Antibody mutations against a DUF167 domain-containing protein

Target sequence: MSLDVLVKPGSKHPGLSEEDGMLVLRVRERAIEGAANEACIRALAAAYGVAPSAVALVRGARARRKHFAIRVREKTKGRS

Starting antibody, with each chain numbered sequentially: VH: DVQLQESGPSLVKPSQTLSLTCSVTGDSVSVYRSSWIRKFPGNRLEYMGYVIFRDEKYYNPSLKSRISITRDTSKNQYYLDLNSVTTEDTATYYCANRGYFYWGQGTLVTVSA VL: DIVLTQSPATLSVTPGNSVSLSCRASQSVESNLHWYQQKSHESPRLLIKFASTLFSGIPSRFSGSGSGTDFTLSINSVETEDFGMYFCQQVDYLPPTFGGGTKLEIK

Predicted starting complex, target first:
Amino acid sequence: MSLDVLVKPGSKHPGLSEEDGMLVLRVRERAIEGAANEACIRALAAAYGVAPSAVALVRGARARRKHFAIRVREKTKGRS
Amino acid sequence: DVQLQESGPSLVKPSQTLSLTCSVTGDSVSVYRSSWIRKFPGNRLEYMGYVIFRDEKYYNPSLKSRISITRDTSKNQYYLDLNSVTTEDTATYYCANRGYFYWGQGTLVTVSA
Amino acid sequence: DIVLTQSPATLSVTPGNSVSLSCRASQSVESNLHWYQQKSHESPRLLIKFASTLFSGIPSRFSGSGSGTDFTLSINSVETEDFGMYFCQQVDYLPPTFGGGTKLEIK
Repeated sequence: MSLDVLVKPGSKHPGLSEEDGMLVLRVRERAIEGAANEACIRALAAAYGVAPSAVALVRGARARRKHFAIRVREKTKGRS
Repeated sequence: DVQLQESGPSLVKPSQTLSLTCSVTGDSVSVYRSSWIRKFPGNRLEYMGYVIFRDEKYYNPSLKSRISITRDTSKNQYYLDLNSVTTEDTATYYCANRGYFYWGQGTLVTVSA
Repeated sequence: DIVLTQSPATLSVTPGNSVSLSCRASQSVESNLHWYQQKSHESPRLLIKFASTLFSGIPSRFSGSGSGTDFTLSINSVETEDFGMYFCQQVDYLPPTFGGGTKLEIK
């Protein structure tokens, strides 16, 4: 599962919202790299109810528009 | 801070559609995972499905095409419709937010003629 | 579907003693396992997320361990408020599945 996220750094009101059909993540971190990327991973993991290790930053490590992959596994094969 | 409340009928006749509402405060239904889970008599829990951002959905294959989960983001609510119910659908129904972290109080729905 | 087997089905304990509850998965779920408490007439309460992380507001006498297929919930010095049902849940594969539960009761 993949998502595009627009990051707004340096926010006093962090959180995930939908704006004009886009996921927007406001983070307290002022840079758009390092700590902001980790904040995005934690926020997306919480919103989707997955472990942070299931969320990977694919593109946009230094950009406000970032692309993430979220691992989703469906039921086991061959079991009745 | 996050609160969920189930509402709907407590009694449904066989072959009818079971319809429930989950009202959410403290989190947004538009972005966070919104789930339905039920607990049968005898303490067996079953995950029913979810709806999330961009109206993406998952339904447990055990419910086949009988289930529909929808949402109204302007009311911060989401809904369960379960078609063609039988007495085996008698259970306590829970809504849950952010996967499984926040649960409503649950509502008992009895399916009986 | 991934089957979770909880044991024992019932565990009798005197308050003040420590206990461990087992959850075993039919295949590896890595650390994607949650533990819940449910008392009579209440909704499930998340205790431990992702095998070992204590959820906010849960007393530190609760702890979780394990990965892969074998998981343990430990309660150090059981209090009278801890009696009730305990469920594990895997969230690695859709559909998420629950164990059959362990009833913790006063001895």

All structures and effects described here come from computation, with no experimental measurement.

1. Heavy I52, in CDR-H2, rests against target Y48. How does I52L compare with the starting design, which serves as the first reference?

Prediction: It comes out far behind, and no reliable binding pose emerges. Leucine is just as large and hydrophobic but branches farther from the backbone, so the fit here probably depends on isoleucine's shape.

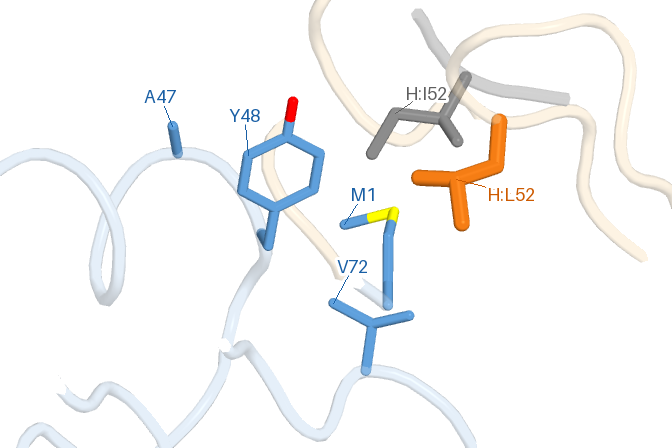
Heavy I52L near target A47, Y48 and V72, with the old side chain gray, the new one orange and target residues blue. Throughout, dashed lines are the polar contacts of just the one model drawn; some don't hold up in repeat predictions, and the text doesn't count them.

2. Light D92, in CDR-L3, forms salt bridges with target R71 and R73 and lies against R73. What does D92S do?

Prediction: The mutation is computed to be very unfavorable. Serine only grazes R73, and light E30 loses its bridge to target R71, although heavy Y32 gains a hydrogen bond to the L16 backbone. A small neutral side chain likely cannot replace a negative charge beside these arginines.

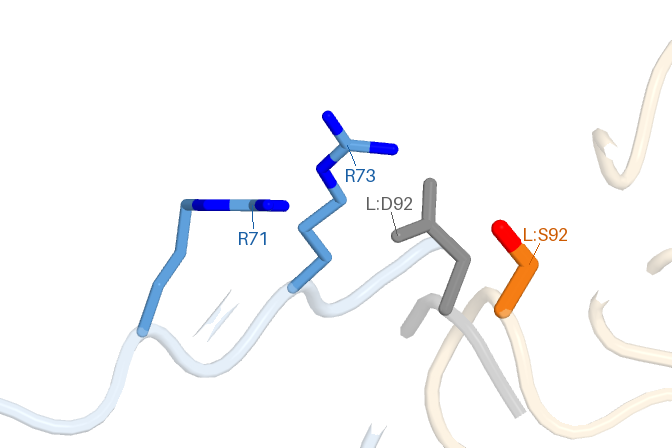
Light D92S with target R71 and R73.

3. Heavy R33, in CDR-H1, hydrogen-bonds to the backbones of target A47 and Y48, while heavy F53, in CDR-H2, covers E18, G21, M22 and L23. How do R33Q and F53L fare together?

Prediction: The pair brings a large predicted loss, and the antibody cannot be placed with confidence. Glutamine's shorter reach or the missing ring could be responsible; this candidate does not separate them.

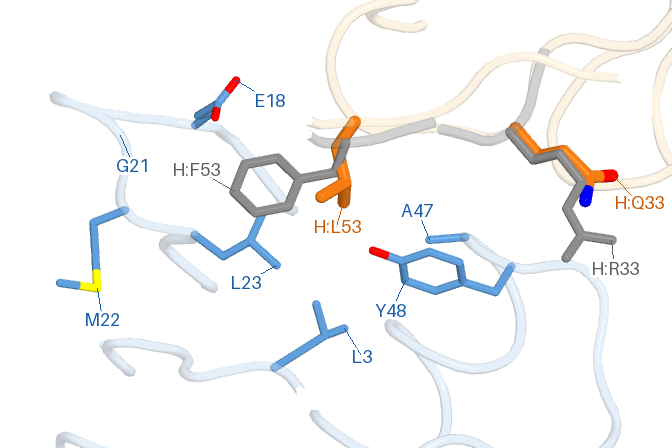
Heavy R33Q and F53L among target E18, G21, M22, L23, A47 and Y48.

4. Heavy R98, in CDR-H3, only brushes target A46, A47 and G49. What follows from reversing its charge with R98D?

Prediction: This candidate is superior by the score and becomes the reference. Aspartate just skims G49, while nearby heavy Y100 now packs against A46. Removing a long, little-used side chain may let the loop settle, and an acid may suit this positively charged target, but the contacts explain the result only partly.

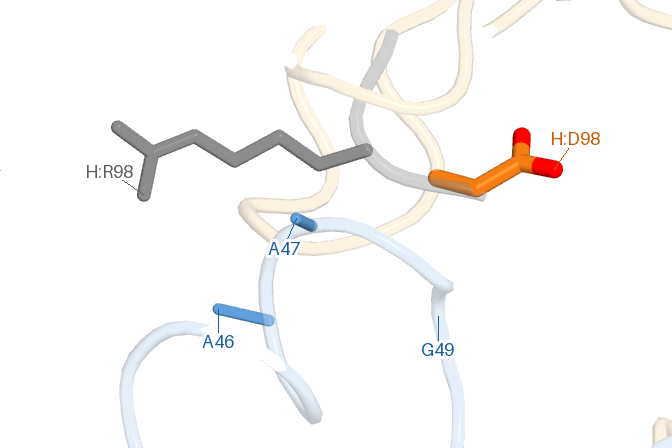
Heavy R98D beside target A46, A47 and G49.

5. Heavy F53 lies on the target patch around L23, and heavy Y58, also in CDR-H2, leans on target E74. What is the effect of F53H with Y58D?

Prediction: The candidate is far inferior by the score. Histidine touches E18 and L23 and hydrogen-bonds to Y48, but D58 has no stable partner. Light Y93 gains a hydrogen bond to R73, while it slips off K75 and light L94 leaves E74. A polar ring on a hydrophobic patch and an acid near E74 are both plausible costs.

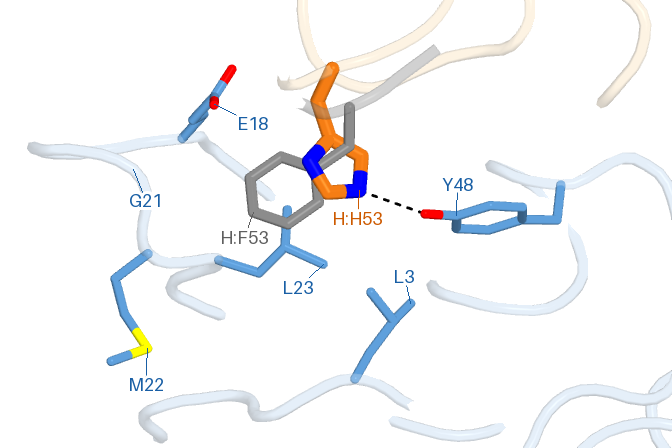
Heavy F53H with target E18, L23 and Y48.

6. Heavy Y32, in CDR-H1, sits against target A47, and heavy Y58 against E74. What happens with Y32F and Y58A?

Prediction: The pair comes out behind. Phenylalanine preserves the A47 contact, whereas alanine no longer reaches the target consistently. That lost contact is the visible change, but the missing hydroxyl at heavy 32 could matter too.

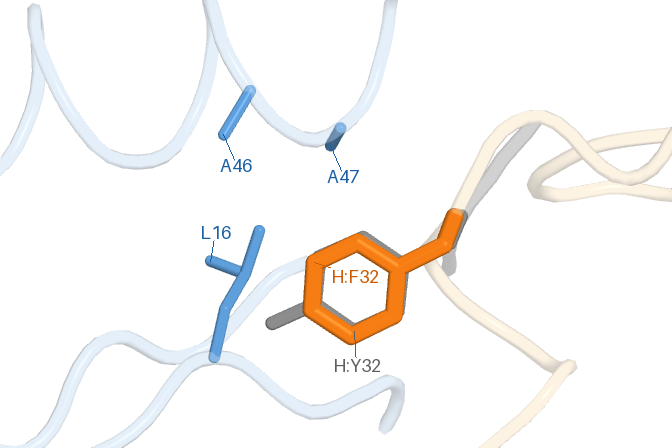
Heavy Y32F near target L16, A46 and A47.

7. Heavy G99, in CDR-H3, is at the fringe of target A46 and G49. Light L94, in CDR-L3, packs against V72 and E74 and pairs its backbone with those of R73 and K75. How does G99K with L94T perform?

Prediction: A large predicted loss follows. Threonine keeps the backbone pairing and adds a hydrogen bond to the R73 backbone, but gives up leucine's packing. Lysine meets A46 as heavy Y100 leaves it, and heavy R54 and Y58 also lose contacts. Crowding in one loop and reduced hydrophobic cover in the other may both contribute.

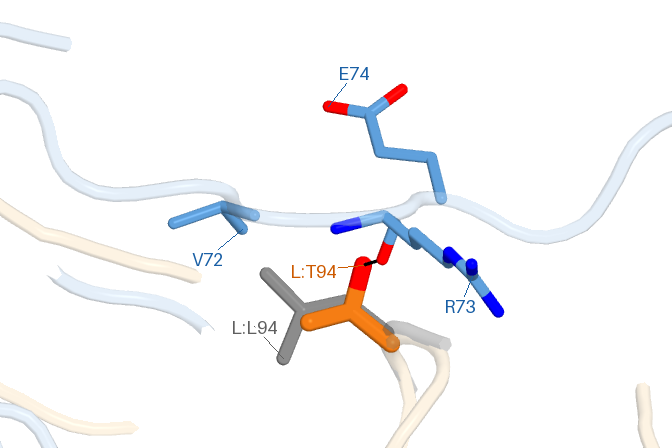
Light L94T against target V72, R73 and E74.

8. Heavy Y58 contacts target E74, and heavy G99 hardly reaches A46 and G49. What do Y58H and G99N do together?

Prediction: They come out well behind the reference. Histidine has little contact with E74, and asparagine takes over A46 from heavy Y100. Lysine at heavy 99 accompanied the same displacement, suggesting that glycine leaves needed room, though neither mutation is tested alone.

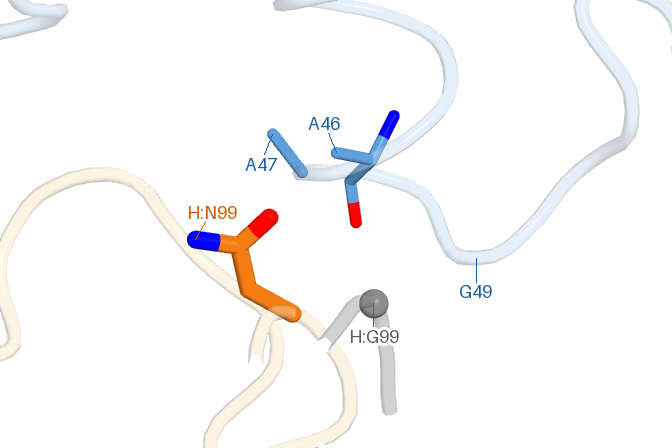
Heavy G99N beside target A46, A47 and G49.

9. Heavy R33 hydrogen-bonds to the target backbone at A47 and Y48 and also rests on Y48, while heavy Y58 touches E74. What is the result of R33G with Y58Q?

Prediction: The combination is computed to be strongly unfavorable and yields no dependable pose. Glycine removes the arginine side chain and loosens the loop, which could undo this anchor, but Y58Q may share the cost.

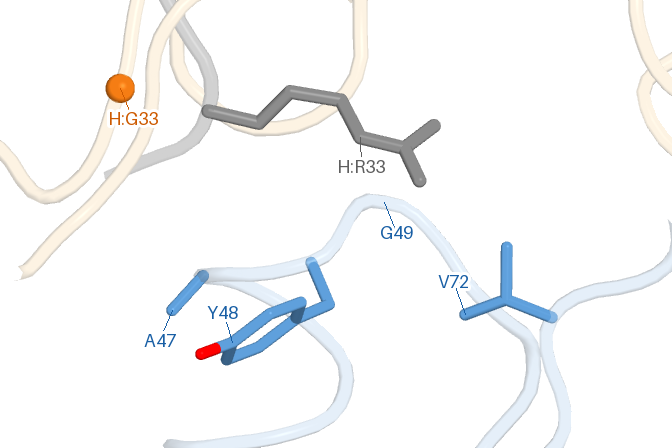
Heavy R33G, laid onto the reference pose, with target A47, Y48, G49 and V72.

10. Heavy S30, in CDR-H1, touches target E18, and heavy R54, in CDR-H2, hydrogen-bonds to the backbone of G21. Where do S30T and R54Y leave the design?

Prediction: The pair comes out ahead and is carried forward as the reference. Threonine has no lasting target contact. Y54 packs on M22, hydrogen-bonds to the L23 backbone and uses its own backbone to bond with E18. Heavy F53 trades G21 for L3 and Y48, and heavy Y32 reaches L16, while heavy V31 releases S17 and L23. Tyrosine's blend of packing and hydrogen bonding seems to suit this strand, although threonine could help indirectly.

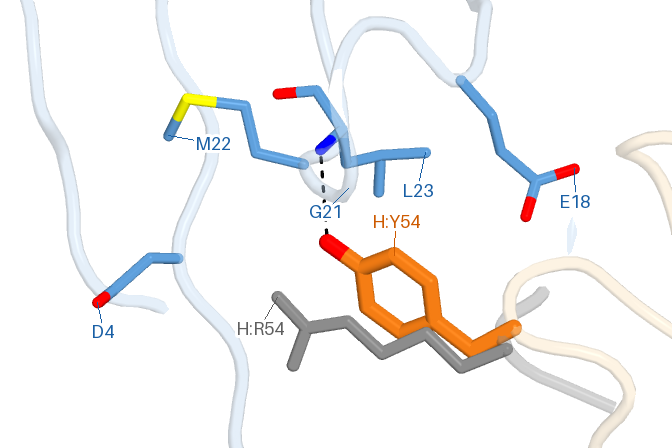
Heavy R54Y with target E18, G21, M22 and L23.

11. Heavy Y32 now rests on both L16 and A47 of the target. What does Y32F do by itself?

Prediction: It is inferior by the score. Phenylalanine keeps A47 but loses L16; elsewhere, heavy V31 regains S17 and light D92 stops packing against R73. The hydroxyl probably extends the ring's reach or helps position it, and its removal may have contributed in candidate 6 as well.

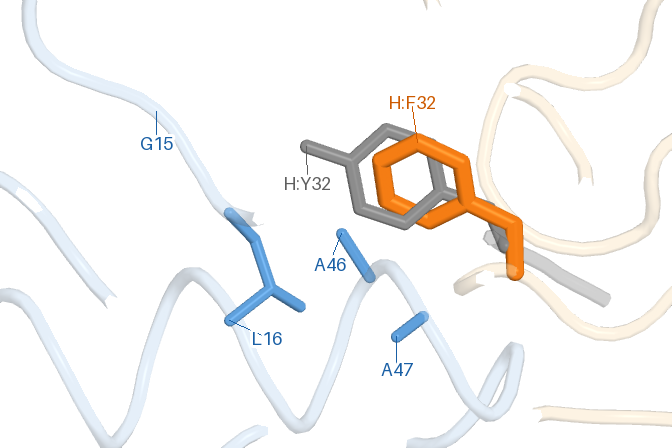
Heavy Y32F among target G15, L16, A46 and A47.

12. Heavy F53 spans target L3, E18, L23 and Y48. How does F53L fare alone?

Prediction: The predicted loss is large. Leucine retains only L23, and although heavy V31 picks up S17, heavy Y32 leaves L16 and heavy Y54 leaves M22. A broad, nonpolar ring appears necessary to bridge the target's strands and its helix at Y48.

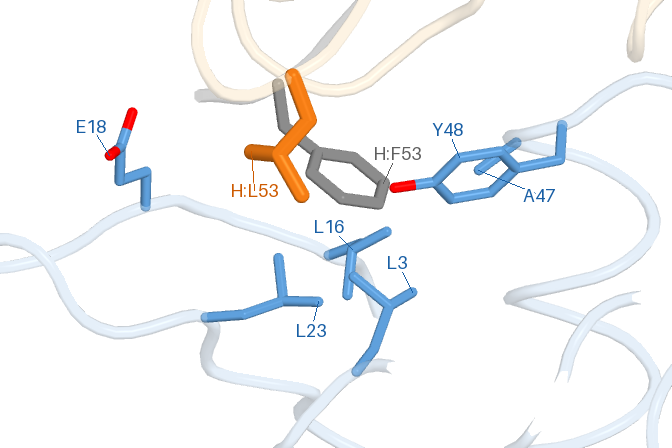
Heavy F53L with target L3, E18, L23 and Y48.

13. Light F50, in CDR-L2, lies over V50 and A51 in a target loop. What comes of F50L?

Prediction: The candidate falls far behind. Leucine holds A51 but not V50. The heavy chain's contacts shift too: V31 gains S17 and L23, Y32 loses L16, and Y54 loses M22 and its bond to E18. The flat ring may therefore help set the orientation of the whole antibody.

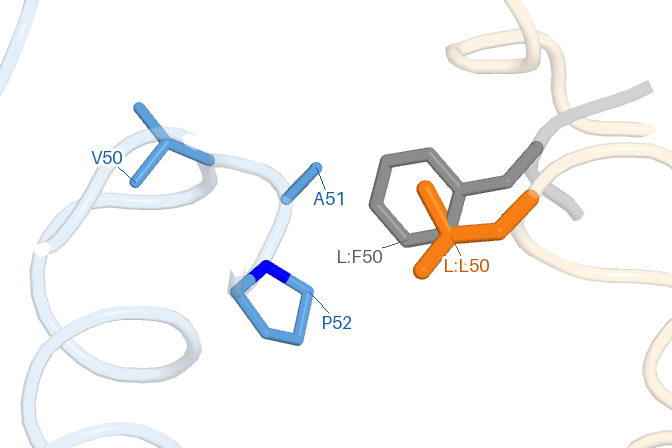
Light F50L beside target V50, A51 and P52.

14. Heavy F53 contacts target L3, E18, L23 and Y48, and heavy Y58 contacts E74. What happens when F53L is combined with Y58D?

Prediction: This is computed to be highly unfavorable, with no trustworthy pose. F53L is already costly alone. Repulsion between aspartate and E74 could add to that, but its share is unknown.

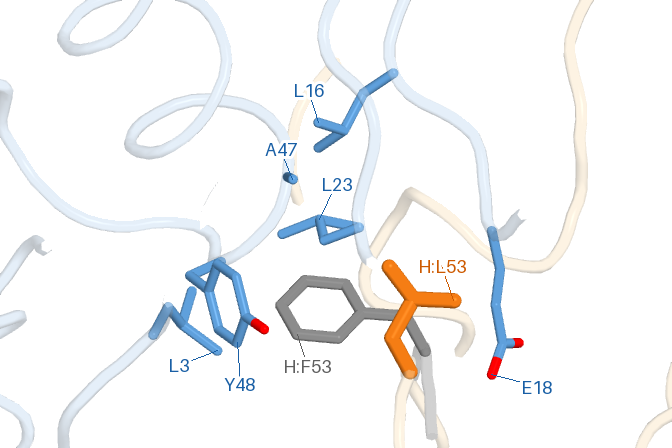
Heavy F53L near target L3, L16, E18, L23, A47 and Y48.

15. Heavy Y58 packs against target E74. What does the single mutation Y58N change?

Prediction: The candidate is about level by the score, so the reference keeps tyrosine. Asparagine hydrogen-bonds to E74, apparently making up for the lost packing. A ring is thus dispensable here, at least when its replacement still engages the glutamate.

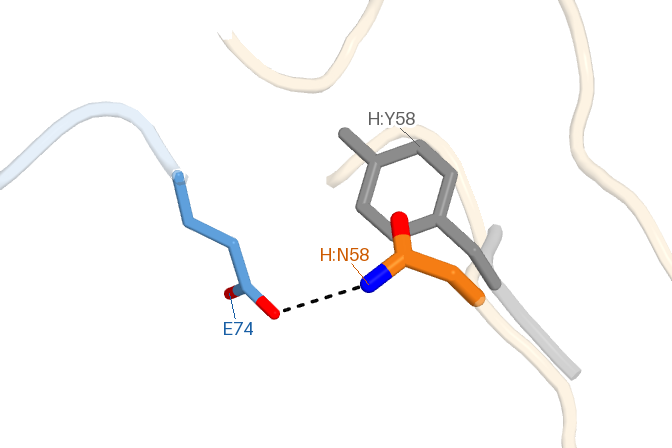
Heavy Y58N with target E74.

16. In CDR-L3, light Y93 lies along target R73 and K75, while light L94 packs on V72 and E74 and makes backbone hydrogen bonds with R73 and K75. How do Y93N and L94D fare?

Prediction: They bring a steep predicted loss, and the complex has no convincing arrangement. Both mutations strip away nonpolar surface, and aspartate would put a negative charge near V72 and E74. Either could destabilize the backbone pairing.

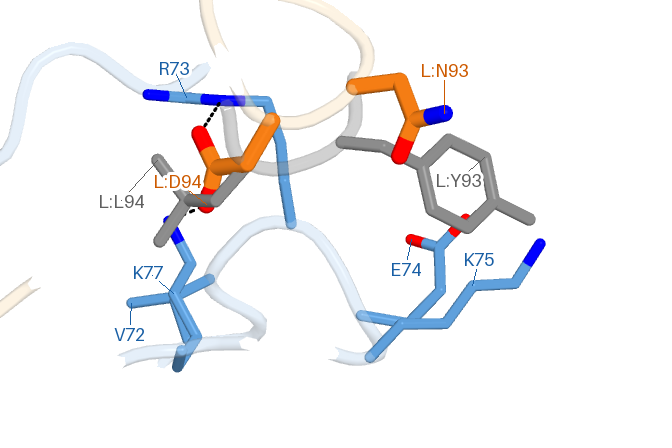
Light Y93N and L94D along target V72, R73, E74 and K75.

17. Heavy Y54 engages target E18, M22 and L23, and light D92 packs against R73 and forms a salt bridge with it. What is the outcome of Y54H with D92W?

Prediction: The pair is greatly inferior by the score. Histidine is left with a hydrogen bond to the G21 backbone. Tryptophan lies against target R71 and R73 without balancing their charge, and light E30 loses its bridge to R73. New contacts from heavy G99 to A46 and light L94 to R73 do not compensate. The result fits a preference for an acid at light 92, but Y54H may cost something too.

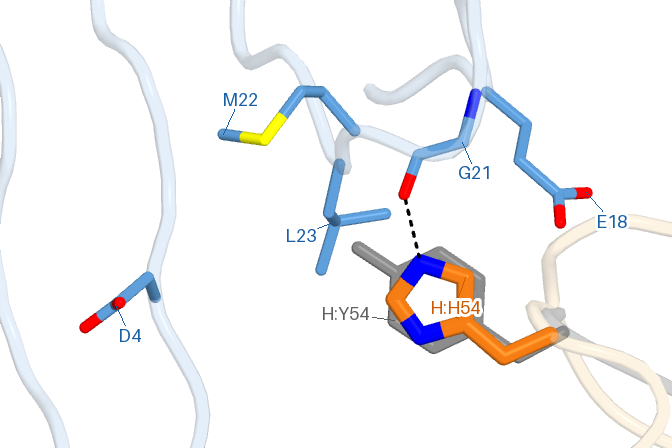
Heavy Y54H with target E18, G21, M22 and L23.

18. Heavy Y100, in CDR-H3, rests on target A46, and light Q27, in CDR-L1, hydrogen-bonds to K75. What do Y100L and Q27Y do?

Prediction: There is essentially no predicted change, and the reference stands. Leucine only grazes A46 and Y27 makes no persistent contact, but heavy Y32 picks up A46. These contacts may be peripheral, or the effects may cancel.

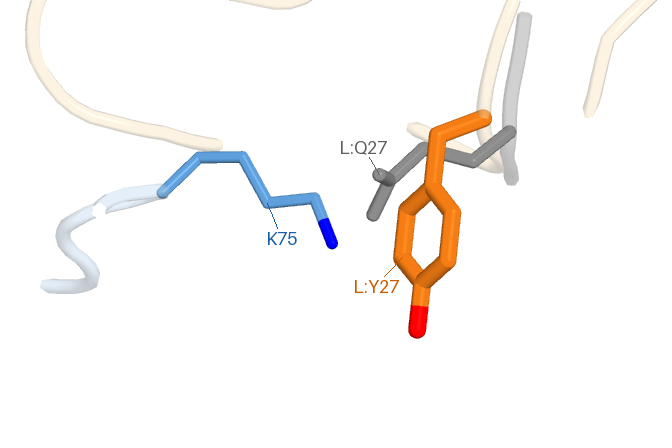
Light Q27Y near target K75.

The best design is candidate 10, carrying heavy S30T, R54Y and R98D. It comes out ahead of the starting design in the prediction, and its modelled interface is moderately confident.

Final sequence: VH: DVQLQESGPSLVKPSQTLSLTCSVTGDSVTVYRSSWIRKFPGNRLEYMGYVIFYDEKYYNPSLKSRISITRDTSKNQYYLDLNSVTTEDTATYYCANDGYFYWGQGTLVTVSA VL: DIVLTQSPATLSVTPGNSVSLSCRASQSVESNLHWYQQKSHESPRLLIKFASTLFSGIPSRFSGSGSGTDFTLSINSVETEDFGMYFCQQVDYLPPTFGGGTKLEIK

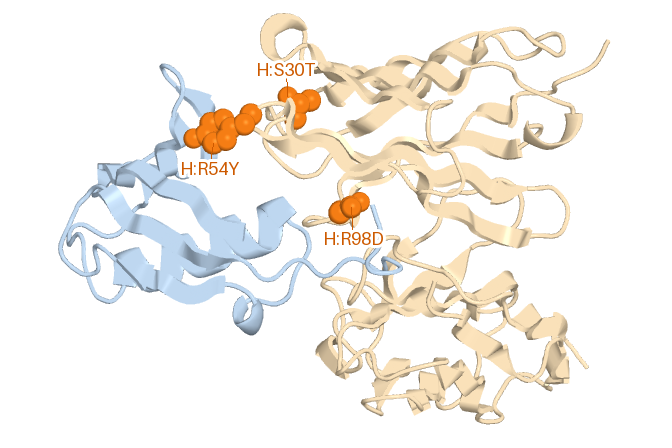
The whole final complex, with the target pale blue, the antibody pale orange and side chains that differ from the start as orange spheres.

What does this target want from a binder? Around target L3, L16, L23, A47 and Y48, the predictions favor closely fitted heavy-chain side chains: tyrosine at 32, isoleucine at 52 and phenylalanine at 53. Heavy R33 bonds to the target backbone and heavy Y54 combines packing with hydrogen bonds, though both are changed only in pairs. In CDR-H3, aspartate is preferred to arginine at 98 and, less certainly, glycine at 99.

On the light chain, the predictions favor the ring of F50 over target V50 and A51, acids at 30 and 92 facing target R71 and R73, and probably the nonpolar bulk of Y93 and L94 along V72 to K75. Heavy 58 accepts tyrosine or asparagine, and heavy 100 and light 27 tolerate the joint change tried.

The predictions argue against swapping in leucine at heavy 52, heavy 53 or light 50, removing the hydroxyl at heavy 32, and neutralizing light 92. On weaker evidence, they also discourage an acid next to target E74.